A binder for this site on a Lentisphaerota polyprenyl synthetase faces two kinds of chemistry at once: exposed aromatic rings and, right beside them, a patch rich in lysine and arginine. Our starting point is an 80-residue helical minibinder. All structures and outcomes here are computed, and none is measured at the bench.

Target sequence: MLIPELQKIAGKIDKIIREDDFPERILPAYLRDSVKDYPCRGGKRLRPAIVVWSCGLLGGRPESAKFAAAAAEIYHNWTLVHDDIIDNDEMRRGRPSAHFIIKELAEKKYRIKYEEAVTFGKNFAMLAGDIQQGWASNMLLKSVKAGVSPELTIYISRRLHELVNRDLISGEALDVEMPLLKLDRLSPSVIEKMLDLKTGALLRYCAETGALIGLGSAKSADDRRVRKLGEFASLSGIAFQLKDDWLGIFGNEERLGKSIGSDLSEGKPTLLLYHTWKNLDSSGRKRLLSLLGKPSYSAKEMELARKMIRESGAERKVLKRAEFLAYSAKNILMDFPDNKYRRLLLELADFLTSRDK

Starting binder: MSRQFRWFARSLDDVGDDADALLDLIRRFRRHIRRDASPDDLDLIRRFYNKAYDNGDNDDAYDLVDDVFDDFRHAVRRNR

Structure prediction before any mutation:
């Protein structure tokens, strides 16, 4: 059931994004191309699915949610453009990242030094992401054309900035700062809070916005069902990110379509690395810390890191945590009517937490 | 919420930073789960995890809550 329905959502969202004329007036042309790149690459469109199916779960027409769903996808892609700059990632889903593409264009077109081209690439990718944020807001306001009341459209637009812009960026700031913090000053609660802000906030917004469109009124903002669907999405998001952090160490690079080991390179204290460090003695901690922060990793270094993580017990602990969060998310849905949309959301939660790619 | 739920929630707050008291309370909660689990106990399991984390990431307590979660899933299936 899930895959065909997800492909149907993806097809509709792809059409809305590709046909929207917002990008057509962007200058220069390579900035316009950069703005369109990530959103038009396609994808599973999981966030749009959450918007649409949450709307349907609460009795709304899925068609009413289409612009909010497209907006969430554009917003998601904006965060990826900026994340790739911040993380110095040259690859995204097996293709060059936005800042890397622009760097290479600048080298060719202007024949400038490497460092200047890197700076130019990052600067223009930053501007592309800024425009994409405005594009997402513009798309969201089109919800009135799909029958969402002006009052509700204003409310969900305000919530985009409160729940996602403020909270997601706060989570990203914590993520950037955390490698500079001593591991003994961190806790699983702080790390999970960062994941909830960085990843959970957008997913919560998707579920709550879909639910509100389904109920048809901003006055339903305090409805228990809206809050519970938001909680479902947030828990699913944390579980998803824990699995993604695991895949970033133990996954297959070909299947992921990106480099393995970026969290090690950045010294990012994921829950996985935190528990590894905590479970090691002082000499093991020194060895772990000496592996962090390298610009790249050999196959031997990666296997050493994997061995240290696995033998510490951290792998099992993190995967069990992801399992608990996924179970808790699905349990929330058991209080909702048993219909097609509940079944789709249950299957989506399983898909997110059982991924091997 | 049941009287048992409220008793465990209050007892968990009363544990403070006492690691041995936390372990003893989790063992007692585990016995409750094995005998008379309810769907509401999932929220208590979440609170026990959070307590184990907040008290210096108490691995022994955390691991015991993992066991409680496994027992909970079995008990809820059996009682439903």
């Amino acid at each position: 059931m899930l895959i065909p329905e997800l492909q149907k959502i993806a097809g509709k969202i792809d059409k809305i994004i590709r046909e929207d004329d917002f990008p057509e007036r962007i200058l220069p042309a390579y900035l316009r191309d950069s703005v369109k790149d990530y959103p038009c690459r396609g994808g599973k469109r999981l966030r749009p699915a959450i918007v649409v199916w949450s709307c349907g779960l609460l009795g709304g027409r899925p068609e009413s949610a289409k612009f909010a769903a497209a907006a969430a996808e554009i917003y998601h892609n904006w965060t990826l453009v900026h994340d790739d700059i911040i993380d110095n990632d040259e690859m995204r889903r097996g293709r060059p990242s936005a800042h890397f593409i622009i760097k290479e264009l600048a080298e060719k077109k202007y024949r400038i030094k490497y460092e200047e081209a890197v700076t130019f690439g990052k600067n223009f990718a930053m501007l592309a992401g800024d425009i994409q944020q405005g594009w997402a807001s513009n798309m969201l306001l089109k919800s009135v054309k799909a029958g969402v009341s002006p009052e509700l459209t204003i409310y969900i637009s305000r919530r985009l900035h409160e729940l996602v812009n403020r909270d997601l960026i706060s989570g990203e700031a914590l993520d950037v700062e955390m490698p500079l913090l001593k591991l003994d000053r961190l806790s699983p609660s702080v790390i999970e809070k960062m994941l909830d802000l960085k990843t959970g906030a957008l997913l919560r917004y998707c579920a709550e916005t879909g639910a509100l469109i389904g109920l048809g009124s901003a006055k339903s903002a305090d409805d228990r069902r809206v809050r519970k669907l938001g909680e479902f999405a947030s828990l699913s998001g944390i579980a998803f990110q824990l699995k993604d952090d695991w895949l970033g160490i133990f996954g297959n690079e070909e299947r992921l379509g990106k480099s393995i080991g970026s969290d090690l390179s950045e010294g990012k204290p994921t829950l996985l690395l935190y528990h590894t460090w905590k479970n090691l003695d002082s000499s093991g901690r020194k060895r772990l810390l000496s592996l962090l922060g390298k610009p790249s990793y050999s196959a031997k270094e990666m296997e050493l890191a994997r061995k240290m993580i696995r033998e510490s017990g951290a792998e099992r602990k993190v995967l069990k945590r992801a399992e608990f969060l996924a179970y808790s998310a699905k349990n929330i849905l058991m209080d909702f009517p048993d219909n097609k949309y509940r079944r789709l959301l249950l299957e989506l939660a399983d898909f997110l937490t059982s991924r091997d790619k | 919420m049941s009287r048992q739920f409220r008793w465990f929630a209050r007892s968990l707050d009363d544990v403070g930073d006492d690691a041995d008291a936390l372990l003893d309370l989790i063992r007692r909660f585990r016995r409750h789960i094995r005998r008379d689990a309810s769907p509401d106990d999932l929220d208590l399991i979440r609170r026990f995890y959070n307590k184990a984390y907040d008290n210096g990431d108490n691995d022994d307590a955390y691991d015991l809550v993992d066991d409680v979660f496994d027992d909970f899933r079995h008990a809820v299936r059996r009682n439903r």

Below, positions up to 80 belong to the binder and higher numbers to the target. The binder's helices 3 and 4 cover Phe324 and Tyr327, while acidic residues in helix 4 and the preceding loop meet Lys278, Lys317 and Lys320. Each mutant is made from the best design so far, the incumbent, and compared with it. Mutations carry forward only when the mutant ranks better.

Problem: What does Asp57→Glu/Asp66→Tyr/Arg73→Tyr do?

Solution: It brings a large predicted loss. In the incumbent, loop residue Asp57 pairs with Lys278 and Lys317; on helix 4, Asp66 rests against Lys320 and Arg73 pairs with Glu323. Disturbed charge pairing may be responsible, but the mutant has no reliable placement to inspect.

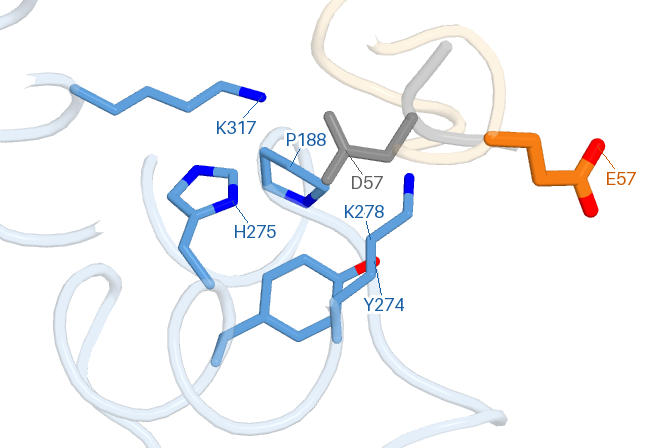
Asp57→Glu overlaid on the incumbent's pose near Lys278 and Lys317, with the old side chain gray, the new one orange and target residues blue. The close-ups each come from a single predicted structure, whose polar contacts are dashed; the text goes by what most predictions agree on, which may be fewer bonds.

Problem: How does Tyr49→Val/Phe72→Tyr/Arg73→Lys fare?

Solution: It ranks worse, and its position on the target is uncertain. Tyr49 on helix 3 normally touches Phe324, while Phe72 and Arg73 on helix 4 touch Tyr327. Valine may be too short to replace a ring, though the mutations cannot be separated here.

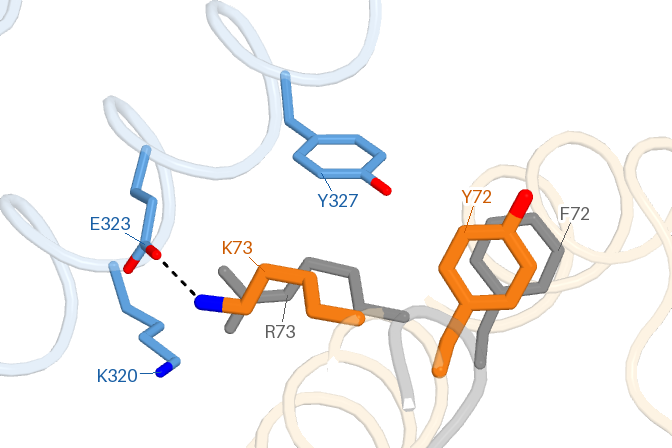
Phe72→Tyr/Arg73→Lys beside target Lys320, Glu323 and Tyr327.

Problem: What comes of Asn50→Phe/Tyr62→Phe?

Solution: Predicted affinity falls. Asn50 on helix 3 only grazes Arg321, and Tyr62 on helix 4 leans on Lys317. Both mutations remove polar groups near positive charges, a possible cost, but the new contacts are unresolved.

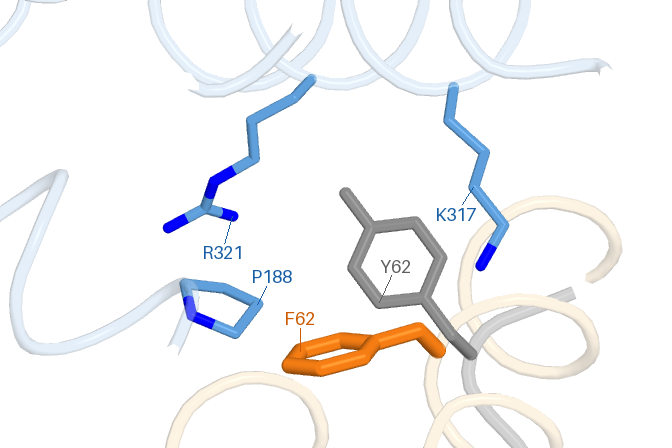
Tyr62→Phe with target Pro188, Lys317 and Arg321.

Problem: And Asn50→Asp alone?

Solution: The ranking is about level. An acid could pair with Arg321, yet Asp50 makes no lasting target contact. Elsewhere, Asp63 gains a salt bridge to Lys317 while the loop loses hydrogen bonds.

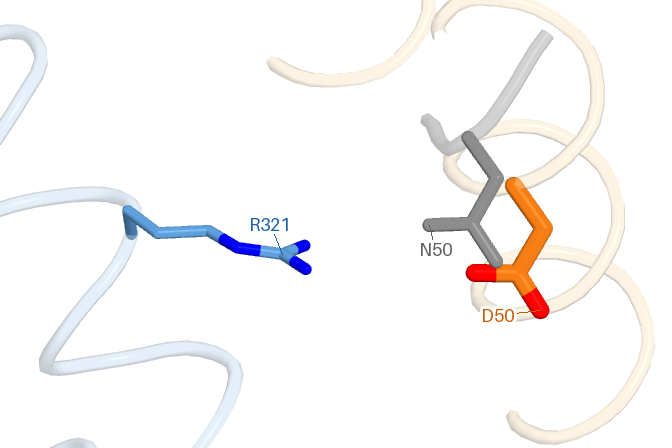
Asn50→Asp near target Arg321.

Problem: Where does His32→Tyr/Tyr49→Met land?

Solution: It is inferior by the score, with no dependable docking. His32 on helix 2 has no steady target contact, so suspicion falls on losing the Tyr49 ring against Phe324.

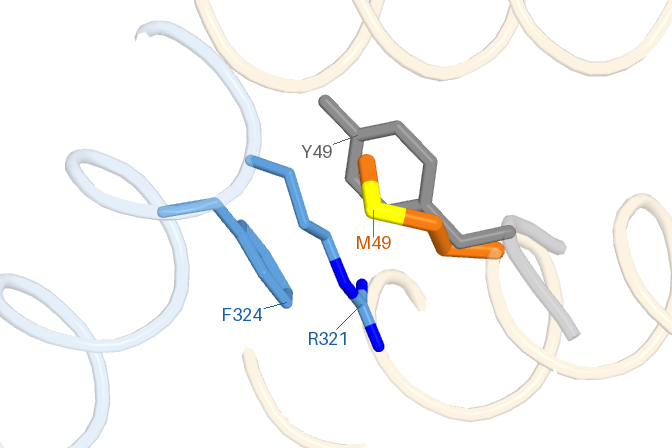
Tyr49→Met beside target Arg321 and Phe324.

Problem: What is the effect of Phe69→Leu?

Solution: Predicted affinity falls sharply. Phe69 on helix 4 lies against both Phe324 and Tyr327, and with leucine the binder cannot be placed confidently. Hydrophobicity alone seems insufficient; the ring's size and flat face probably matter.

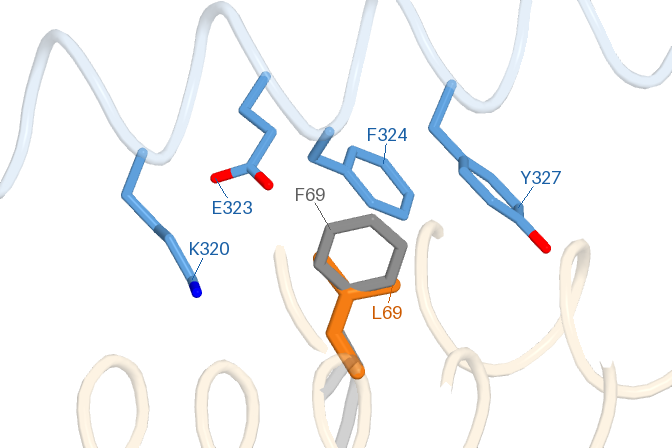
Phe69→Leu overlaid on the incumbent's pose at target Phe324 and Tyr327.

Problem: How does Tyr62→Gln compare?

Solution: It ranks about the same. Glutamine gives up the packing against Lys317 and merely brushes Pro188 and His275. Tyr53 gains contacts, including a hydrogen bond to Arg321, perhaps offsetting hydrogen bonds lost from the loop.

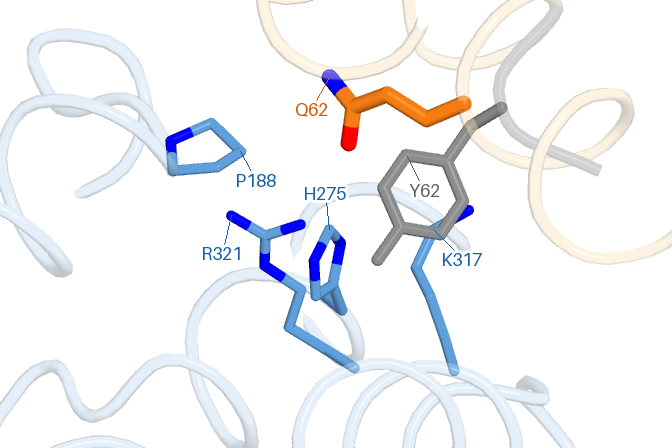
Tyr62→Gln among target Pro188, His275 and Lys317.

Problem: What happens with Phe69→Glu/Arg73→Tyr?

Solution: The pair is expected to hurt badly. It puts a charge where Phe69 meets the target's rings and removes the partner of Glu323. Either could explain why no convincing complex emerges.

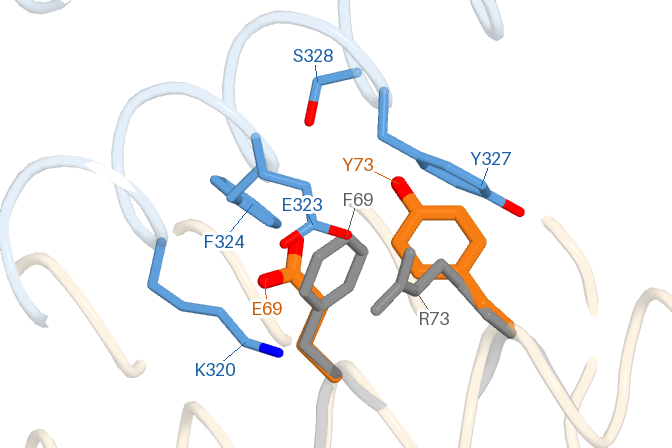
Phe69→Glu/Arg73→Tyr overlaid on the incumbent's pose near target Glu323, Phe324 and Tyr327.

Problem: What about Asp57→Leu/Arg73→Tyr?

Solution: This mutant ranks far worse, and its geometry is uncertain. Leucine cannot reproduce the salt bridges to Lys278 and Lys317, nor tyrosine the one to Glu323, so lost charge pairing is a plausible cause.

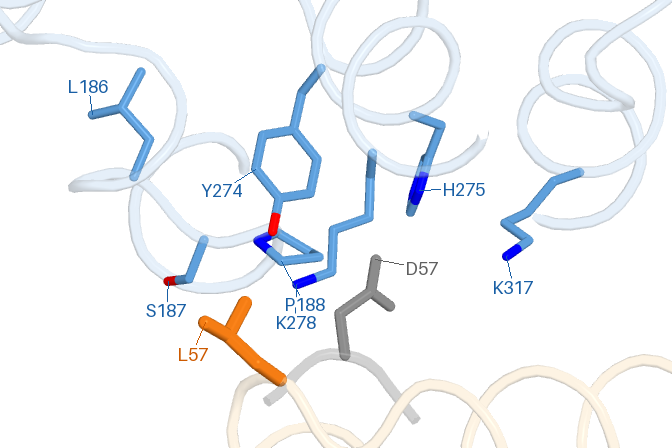
Asp57→Leu near target Pro188, Lys278 and Lys317.

Problem: How does Ile45→Tyr/Asp59→Tyr rank?

Solution: It is far inferior by the score. Ile45 on helix 3 contacts Phe324, and Asp59 on helix 4 pairs with Lys317. Tyrosines could crowd the first site and would neutralize the second, though no trustworthy structure shows which matters.

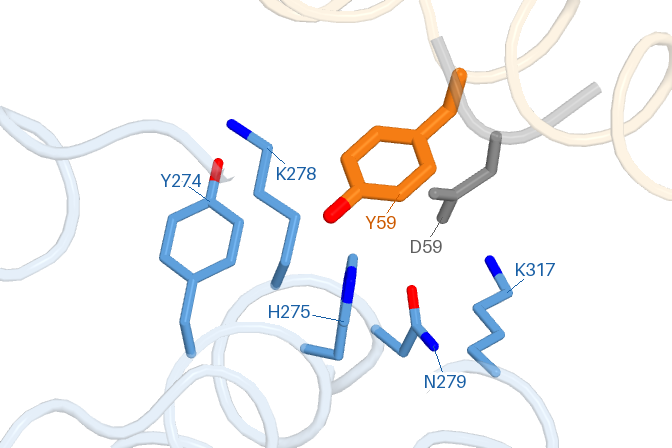
Asp59→Tyr near target His275, Lys278 and Lys317.

Problem: What does Phe69→Glu do by itself?

Solution: The predicted loss is large, with no settled binding mode. This mutation thus needs no help from Arg73→Tyr to do damage. A carboxylate probably pays heavily for shedding water against Phe324 and Tyr327.

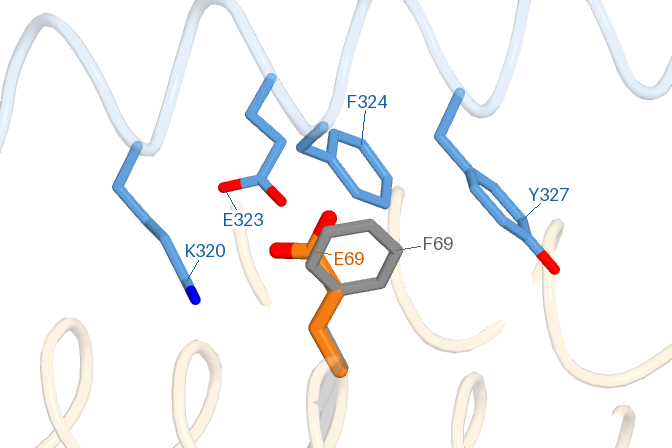
Phe69→Glu overlaid on the incumbent's pose at target Phe324 and Tyr327.

Problem: What follows from Leu42→Ala/Tyr62→Glu/Asp70→Thr?

Solution: Predicted affinity falls steeply. Leu42 on helix 3 nestles among Phe324, Tyr327, Ser328 and Asn331, a space alanine is unlikely to fill. Also removed are the Tyr62 ring beside Lys317 and the helix 4 charge that pairs Asp70 with Lys320. The new contacts are unclear, and blame cannot be divided.

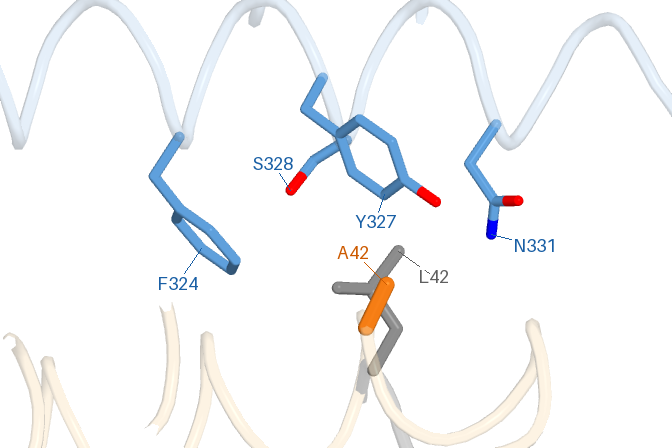
Leu42→Ala among target Phe324, Tyr327, Ser328 and Asn331.

Problem: How does Trp7→Arg/Tyr62→Asp/Arg73→Lys fare?

Solution: It gives a predicted gain and becomes the incumbent. Asp62 replaces packing against Lys317 with a salt bridge, and Asp63 joins it as Asp59 lets go. Lys73 keeps arginine's contacts with Glu323 and Tyr327, while position 7 on helix 1 has no steady target contact before or after. The acids around Lys317 are an appealing explanation, but no mutation is tested alone.

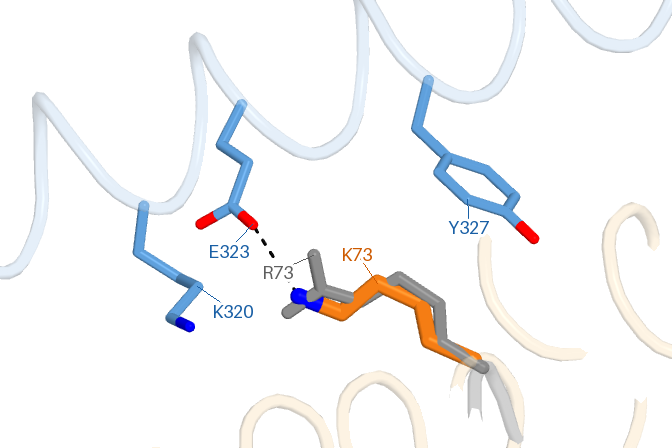
Arg73→Lys beside target Lys320, Glu323 and Tyr327.

Problem: What comes of Asp66→Arg?

Solution: It ranks far worse and cannot be reliably positioned. Asp66 sits against Lys320, with Arg316 and Lys317 nearby, so reversing its charge probably creates repulsion.

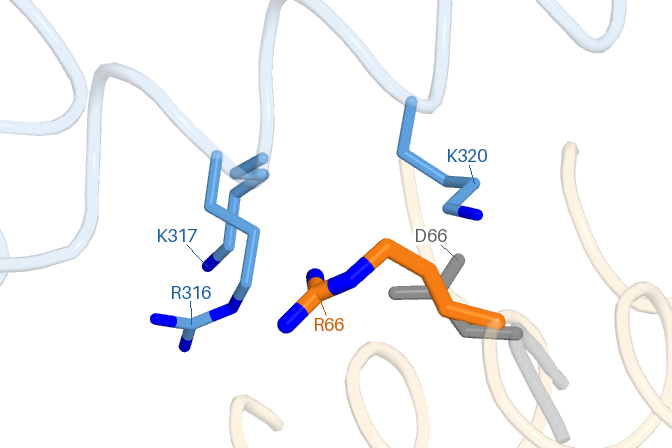
Asp66→Arg near target Arg316, Lys317 and Lys320.

Problem: What is the effect of Tyr53→Met?

Solution: Predicted affinity rises, and this mutant takes over as incumbent. On helix 3, methionine retains the packing against Pro188 and Arg321 but drops the hydrogen bond to Arg321. Asp57 also loses contacts with Pro188 and Lys278. A flexible side chain may fit more comfortably, but the contacts do not explain the gain.

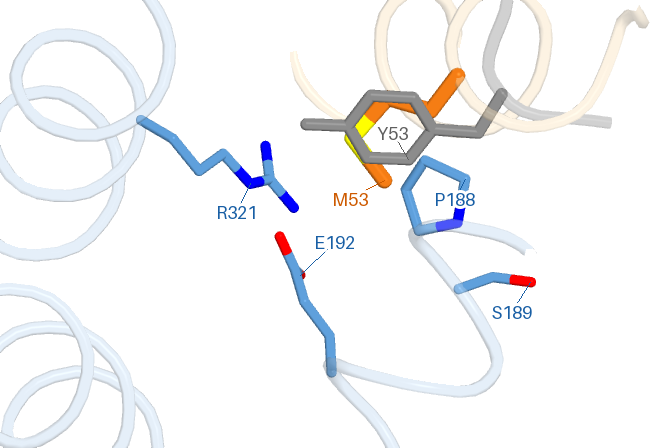
Tyr53→Met near target Pro188, Glu192 and Arg321.

Problem: Where does Gly56→Glu/Val76→Arg land?

Solution: The pair is expected to help, and both mutations are kept. In the loop, Glu56 loses glycine's backbone hydrogen bond to Lys278; on helix 4, Arg76 only skims Tyr327, as valine does. Any benefit may be indirect, since Asp54 now touches Ser187 and Asp62 gains a backbone hydrogen bond with Lys317.

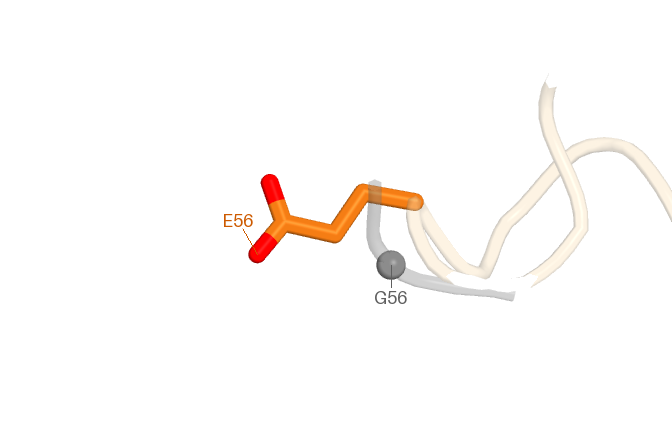
Gly56→Glu, with no target residue close enough to draw.

Problem: What does Phe72→Tyr do alone?

Solution: Predicted affinity is essentially unchanged, so the incumbent stays. Either ring lies against Tyr327, and Asp66 gains a salt bridge to Arg316. This tolerance hints that Tyr49→Val is the liability in the earlier triple mutant, although the background differs.

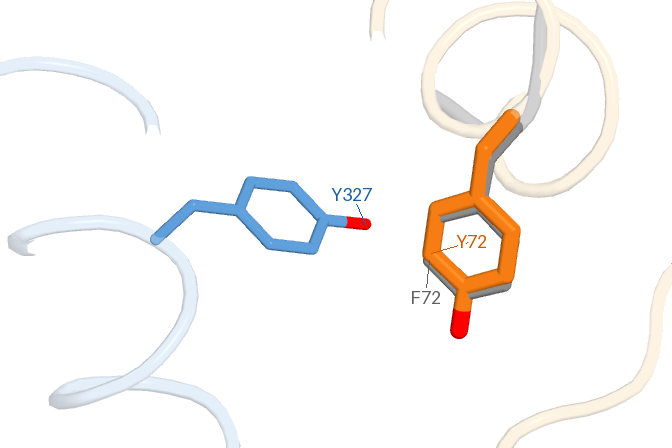
Phe72→Tyr against target Tyr327.

The best design carries Trp7→Arg/Tyr53→Met/Gly56→Glu/Tyr62→Asp/Arg73→Lys/Val76→Arg. It ranks far better than the start, and its interface is confidently predicted.

Final binder: MSRQFRRFARSLDDVGDDADALLDLIRRFRRHIRRDASPDDLDLIRRFYNKAMDNEDNDDADDLVDDVFDDFKHARRRNR

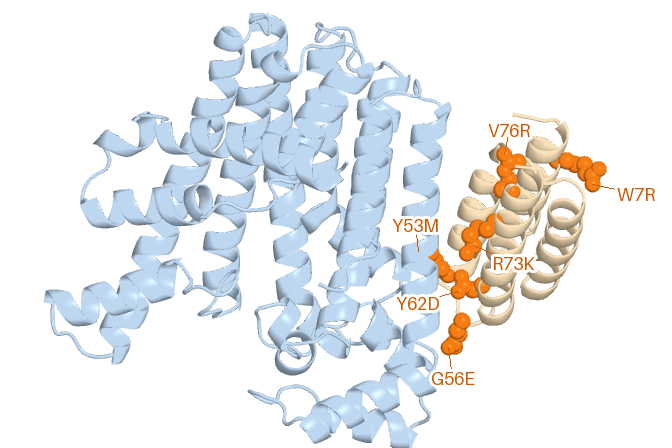
The final complex, with the target pale blue, the binder pale orange and side chains that differ from the start as orange spheres.

What does this target want? The predictions favor a hydrophobic cover over Phe324 and Tyr327, built from the binder's Leu42, Ile45, Tyr49, Phe69 and Phe72, with Arg46 packed alongside. Phe69 is the clearest requirement, since both leucine and glutamate bring large predicted losses. Position 72 accepts phenylalanine or tyrosine, whereas the case for keeping Leu42, Ile45 and Tyr49 rests on combined mutations. Beside Pro188, methionine at 53 is preferred to tyrosine.

Around that core, the predictions favor complementary charges: aspartates at 59, 62, 63, 66 and 70 facing Lys278, Lys317 and Lys320, and lysine or arginine at 73 for Glu323. They argue against a positive charge at 66, against shrinking or charging position 69 and, more tentatively, against trading salt-bridging side chains for uncharged ones.